A minibinder and its variants against a DUF7768 domain-containing protein

The starting design was a helical minibinder of 75 residues, lying with three helices against its target, a DUF7768 domain-containing protein from Bacillota. All structures and binding effects described here were computed, and none was measured.

The target sequence, possibly one domain of the protein: MPKRKNYRTMVYICSPFLGDEAGNIEKAKYYCRVAVDRGFMPVASHLLYPQFMDDLTEREVAMQMALVLMGKCEEVWVIGKTISAGMAIEIEQAEYWHKRIRYFDEQMKELIDD

The starting binder: MSHRRLLHRILRFLKKKGYTPQVLSSMGLPGSLILSEADEAGRKADEAGATDEEVTAAAEAAAQAAVDVYEAENS

Folding the sequences together gives this model.
Amino acid sequence: MPKRKNYRTMVYICSPFLGDEAGNIEKAKYYCRVAVDRGFMPVASHLLYPQFMDDLTEREVAMQMALVLMGKCEEVWVIGKTISAGMAIEIEQAEYWHKRIRYFDEQMKELIDD
Amino acid sequence: MSHRRLLHRILRFLKKKGYTPQVLSSMGLPGSLILSEADEAGRKADEAGATDEEVTAAAEAAAQAAVDVYEAENS
Repeated sequence: MPKRKNYRTMVYICSPFLGDEAGNIEKAKYYCRVAVDRGFMPVASHLLYPQFMDDLTEREVAMQMALVLMGKCEEVWVIGKTISAGMAIEIEQAEYWHKRIRYFDEQMKELIDD
Repeated sequence: MSHRRLLHRILRFLKKKGYTPQVLSSMGLPGSLILSEADEAGRKADEAGATDEEVTAAAEAAAQAAVDVYEAENS
């Protein structure tokens, strides 16, 4: 099936959350803005679930739901030099599913392997 | 060494120690600190021109040191 005229590739934004949560949320907003500007449909669990779920008592469920969202995306974008434990879970699952994984610095410049 | 290859080697090392990504996540911030310290050590070695084997060794040593600190604090 050809894609719809206004279709955008869905990309999962894999970035840190724990630690500086407010700062990490602001960074995730920036990553999503750039993805939109480049013609993609970003999916960022860190911008969704914290609005109505508790990170301390519901972390496992939020992670499971984030993995479902990632499973619906065509690509996974791993952003930043630091890989958190939550990001490691997402990366391992994305590799298991054979998703296209792309790596970026925090300025959204793609990092190319050898 | 690529970022992906370094991460894979760090996670393989930690899994042998019983620190899977799921375990590290359940630890909260300490789990992510173990990963970040290993990654930083490996990246610094790589930037200094170390071989892939030396980069891996630096990352594994930092991961072990971070695990040791965690276990000492939570004994």

On the binder's first helix, H3, L7 and L11 rested along the target's K81, I83, I91 and A88, and K15 formed a salt bridge with target E92. On the second, P21 met the target's A88, I89 and E92, while S25 touched target A85. The third helix set L29 against target L18 and G19, and S32 and L35 beside target A85. Each mutant was made from, and compared with, the best design so far, which we will call the template.

1. We begin with P to A at position 21, which made predicted binding weaker. The proline had sat in the second helix against the target's A88, I89 and E92. With alanine, the binder could not be placed reliably, so there were no new contacts to inspect. The ring may have supplied both a fitting surface and a rigid backbone.

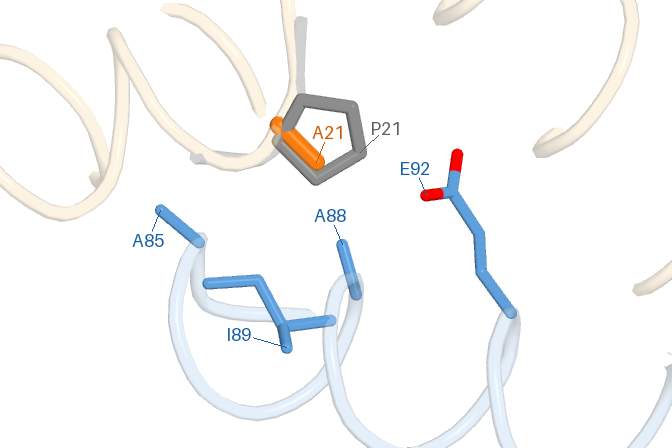
P to A at position 21 near target A88, I89 and E92, with the old side chain in gray, the new one in orange and target residues in blue. The close-ups each come from a single predicted structure, whose polar contacts are dashed; the text follows the consensus of the predictions, so the two can differ.

2. With S to F at position 25, predicted binding was much stronger. Serine had touched only target A85. Phenylalanine reached the target's R59, E60, M63, A85, G86 and I89, with a backbone hydrogen bond to R59, and binder Q22 and S26 both gained hydrogen bonds to target E60. The ring probably filled a partly hydrophobic space between two target helices. This mutant became the template.

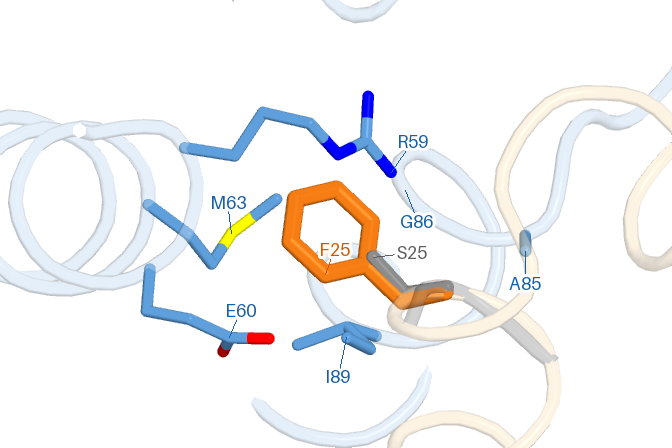
S to F at position 25, among target R59, E60, M63, A85, G86 and I89.

3. Next door, L to I at position 24 left predicted binding much weaker. Leucine had only grazed target A85, and isoleucine made fuller contact, but binder S26 lost its hydrogen bond to target E60. Isoleucine branches close to the backbone and may have disturbed the helix, although the contacts hardly explained so large a loss.

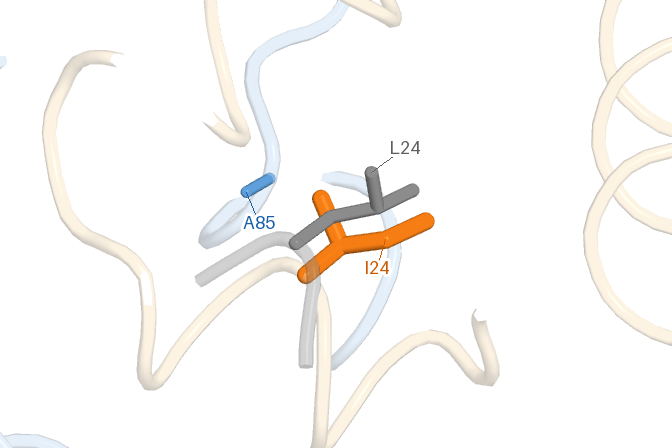
L to I at position 24, beside target A85.

4. Reversing a charge, K to E at position 15, gave weaker predicted binding. The lysine had formed a salt bridge with target E92, whereas glutamate put a second negative charge next to it. An attraction had presumably turned into a repulsion.

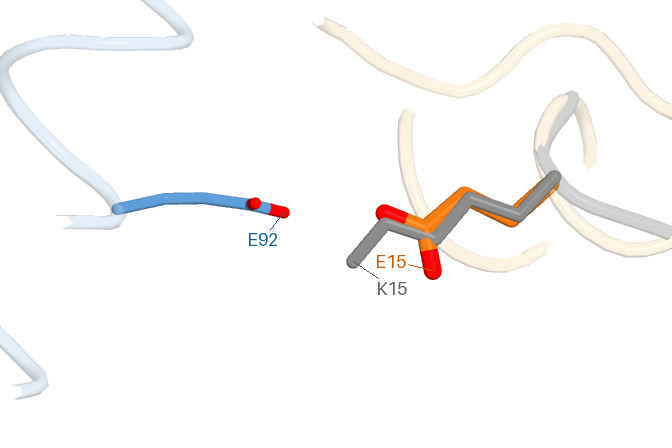
K to E at position 15, beside target E92.

5. After L to A at position 11, predicted binding was far weaker. This first-helix leucine had leaned on the target's A88 and E92. Alanine kept no consistent contact, and binder L7 also came away from target I91. A methyl group seemed too short to keep this stretch of helix seated.

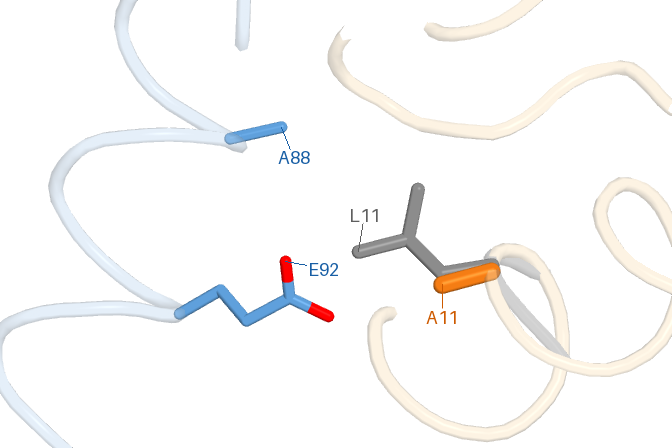
L to A at position 11, with target A88 and E92.

6. This mutant combined F to K at position 25 with G to E at position 28, and its predicted binding was much weaker. Lysine still lay against target M63, G86 and I89, but gave up the ring's other contacts, and binder Q22 and S26 lost their hydrogen bonds to target E60. In the binder's loop, E28 gained a salt bridge with target R59. That did not rescue the pair, perhaps because a charge at position 25 was costly in such nonpolar surroundings.

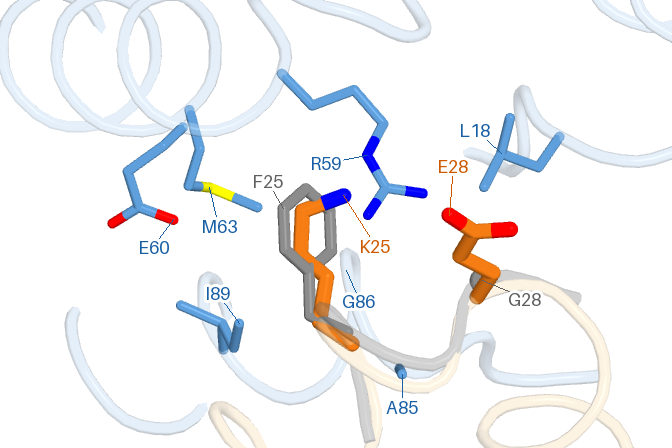
F to K at position 25 and G to E at position 28, with target residues including R59, E60, M63 and I89.

7. A single mutation, F to M at position 25, also made predicted binding much weaker. Methionine kept the backbone hydrogen bond to target R59 and most of the neighbouring contacts, but missed target A85 and G86, and binder S26 let go of target E60. Being hydrophobic was apparently not enough, since a slender, flexible chain covered less than a broad ring.

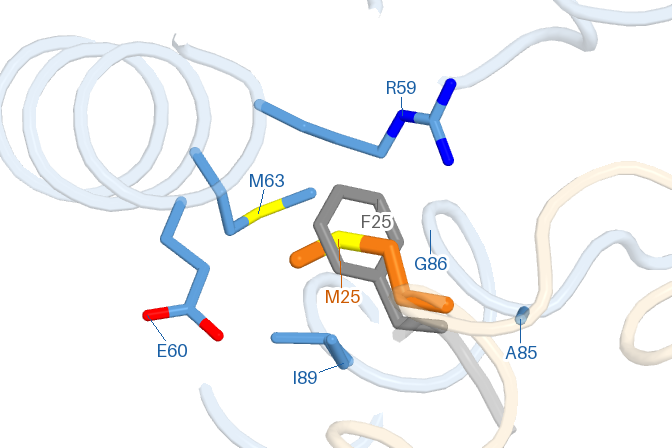
F to M at position 25, among target R59, E60, M63, A85, G86 and I89.

8. For S to L at position 32, the prediction was far weaker binding. This third-helix serine had rested on target S84 and hydrogen-bonded to the backbone of target A85. The mutant gave no trustworthy arrangement of the complex. Leucine's side chain cannot form that bond, and it may also have been too bulky so near the target's main chain.

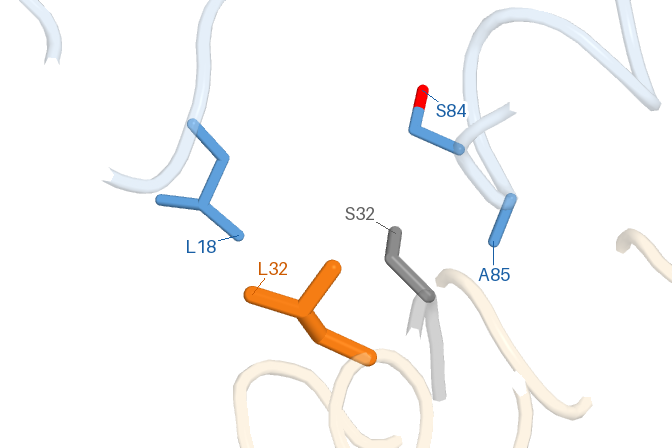
S to L at position 32, near target L18, S84 and A85.

9. Pairing K to Y at position 15 with F to L at position 25 produced much weaker predicted binding. Tyrosine lost the salt bridge to target E92 and found no lasting partner. Leucine held on to target R59, M63 and I89 but no longer reached E60, A85 or G86, and the hydrogen bonds from binder Q22 and S26 disappeared. Both sites lost contacts, so neither mutation could take all the blame.

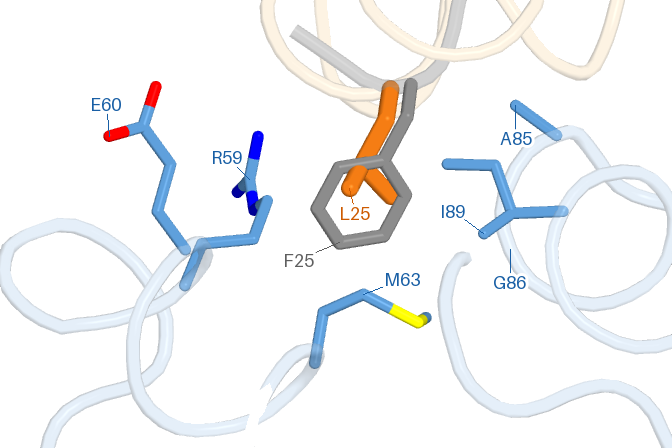
F to L at position 25, among target R59, E60, M63, A85, G86 and I89.

10. With P to M at position 21, predicted binding came out weaker. Methionine kept proline's contacts with target A88 and I89 and added target E92, which also gained a hydrogen bond from binder H8. However, binder K15 lost its salt bridge to that glutamate, and binder L11 left target A88. The longer side chain seemed to gain contact at its neighbours' expense.

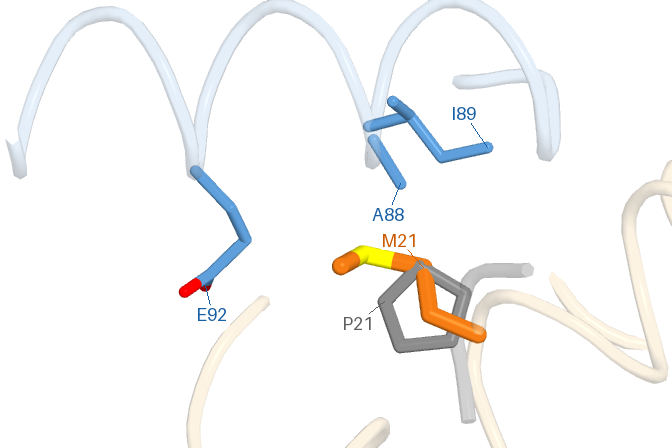
P to M at position 21, with target A88, I89 and E92.

11. A larger residue at the same site, P to Y at position 21, made predicted binding far weaker. Tyrosine touched target I89 and E92 but not A88. The binder also lost the K15 salt bridge, the L11 contact with target A88 and the S26 hydrogen bond to target E60. Taken with alanine and methionine, this suggested that the site suited proline's compact, rigid shape.

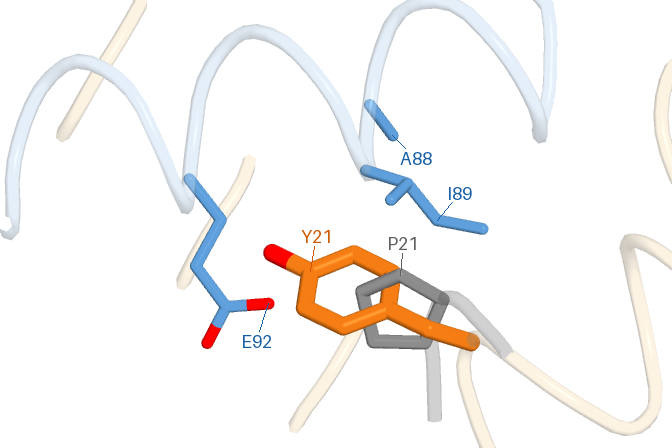
P to Y at position 21, with target A88, I89 and E92.

12. The mutation H to V at position 3 gave stronger predicted binding. In the template, this first-helix histidine had rested only on target Y103. Valine kept that contact and added target I83, although binder L11 slipped off target A88. A small nonpolar side chain plausibly matched the aromatic ring and the isoleucine better than polar histidine did. The template now carried V3 as well as F25.

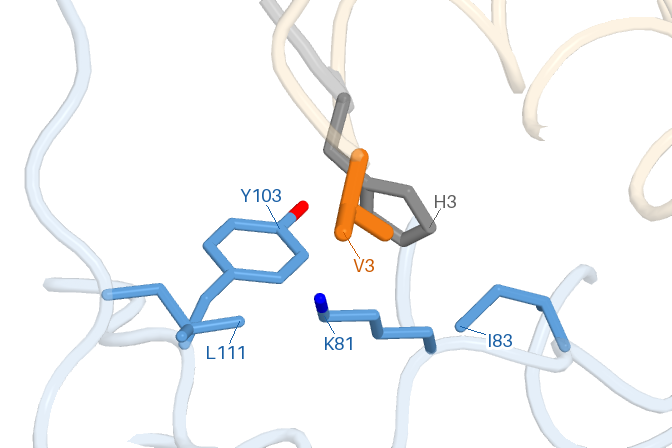
H to V at position 3, near target K81, I83, Y103 and L111.

13. Together, H to K at position 8 and R to Q at position 43 left predicted binding weaker. Lysine replaced histidine's hydrogen bond and close contact with target E95 by a salt bridge. Glutamine hydrogen-bonded to the backbone of target K81, where the template's arginine had made no stable contact, and binder L11 gained target A88 and E92. These mostly looked like gains, so the contacts did not account for the result.

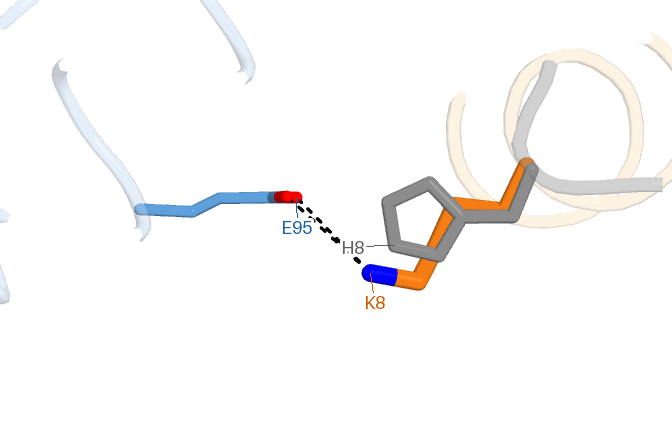
H to K at position 8, beside target E95.

14. With L to M at position 35 and D to N at position 39, predicted binding was essentially unchanged. Methionine touched target S84 as well as A85. Asparagine lay against target T82 and hydrogen-bonded to the backbone of target I83, where aspartate had only brushed the loop. Meanwhile, binder S32 lost its hold on target S84 and A85. Gains and losses along the third helix may have cancelled, and the template stayed as it was.

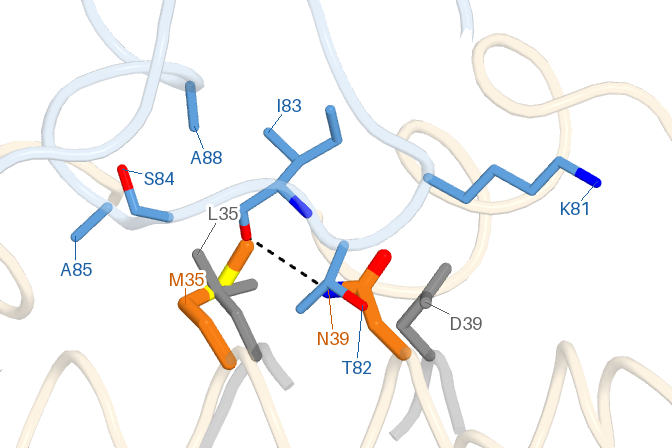
L to M at position 35 and D to N at position 39, along target K81 through A85, with A88.

15. The mutant carrying Q to K at position 22 and L to Y at position 35 had much weaker predicted binding. One might have expected lysine to pair with target E60, but it lost glutamine's hydrogen bond there and merely skimmed target I89. Tyrosine touched target I83 in place of A85. Binder P21, S26 and L29 each lost a contact too, which suggested a wider shift that either mutation could have caused.

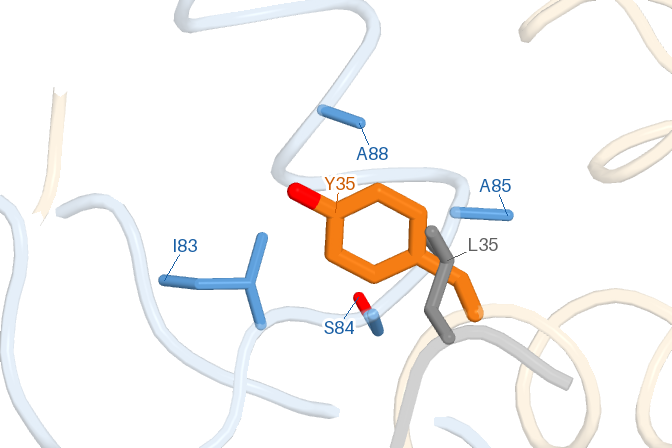
L to Y at position 35, near target I83, S84, A85 and A88.

16. When K to A at position 15 came with L to Y at position 29, predicted binding was far weaker. Alanine removed the salt bridge to target E92, while tyrosine met target L18 and G19 just as leucine had. Binder P21 lost target A88 and I89, though binder L11 regained A88. The missing charge probably contributed, but a cost from the bulkier ring could not be excluded.

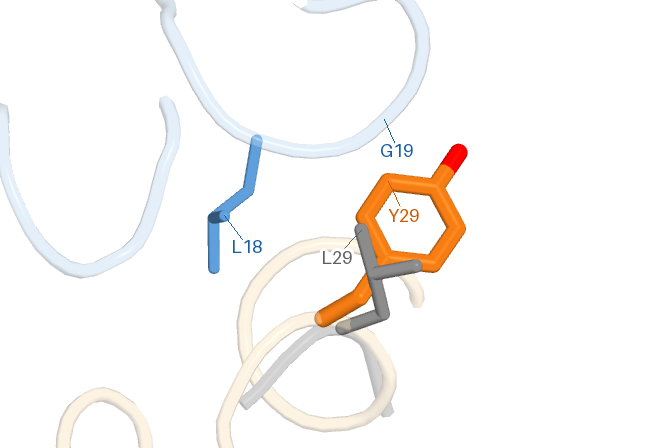
L to Y at position 29, beside target L18 and G19.

17. Combining S to D at position 32 with D to Q at position 39 made predicted binding stronger. Aspartate preserved serine's contact with target S84 and its hydrogen bond to the A85 backbone. Glutamine settled on target T82 and I83, bonding to the I83 backbone, and binder R43 gained hydrogen bonds to target T82 and the K81 backbone. This polar network probably outweighed the lost contacts with target I91 and G19, though neither mutation was tested alone. Both entered the template.

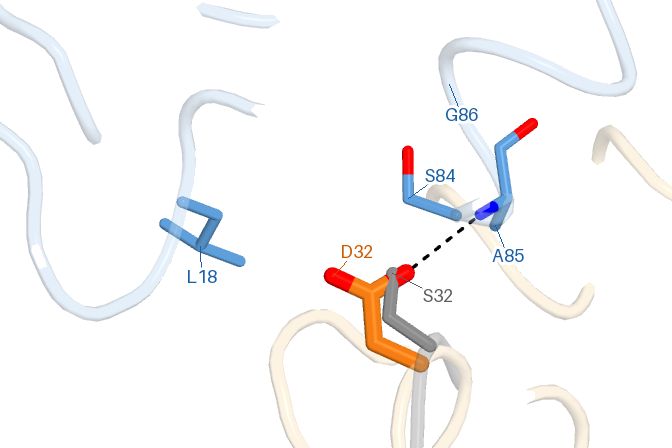
S to D at position 32, near target L18, S84, A85 and G86.

The best design overall was therefore mutant 17, with far stronger predicted binding than the start. It carried H to V at position 3, S to F at position 25, S to D at position 32 and D to Q at position 39.

Its sequence was: MSVRRLLHRILRFLKKKGYTPQVLFSMGLPGDLILSEAQEAGRKADEAGATDEEVTAAAEAAAQAAVDVYEAENS

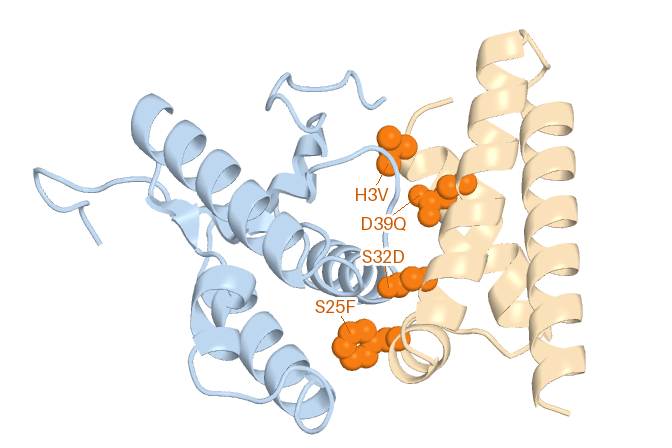
The whole final complex, with the target in pale blue, the binder in pale orange and the side chains that differ from the start as orange spheres.

So what did this target want from a binder? Above all, the predictions favored a broad aromatic ring at binder position 25, spanning the target's R59, E60 and M63 on one side and A85, G86 and I89 on the other. Around it, they favored proline at 21 and leucine at 24, with polar Q22 and S26 reaching target E60. On the first helix, they preferred a small hydrophobic residue at 3 for target I83 and Y103, leucine's bulk at 11, and a positive charge at 15 opposite target E92. On the third, they favored a short polar residue at 32 together with glutamine at 39, both bonding to the target's backbone.

The things to avoid, by these predictions, were smaller or charged replacements for the binder's F25, substitutes for P21, isoleucine at 24, alanine at 11, an acid at 15 and leucine at 32. Tyrosines at 15, 29 and 35 fared poorly too, but were only seen in double mutants. An added contact alone was no guarantee, and the predictions generally favored side chains that fitted while leaving the neighbouring hydrogen bonds and salt bridge in place.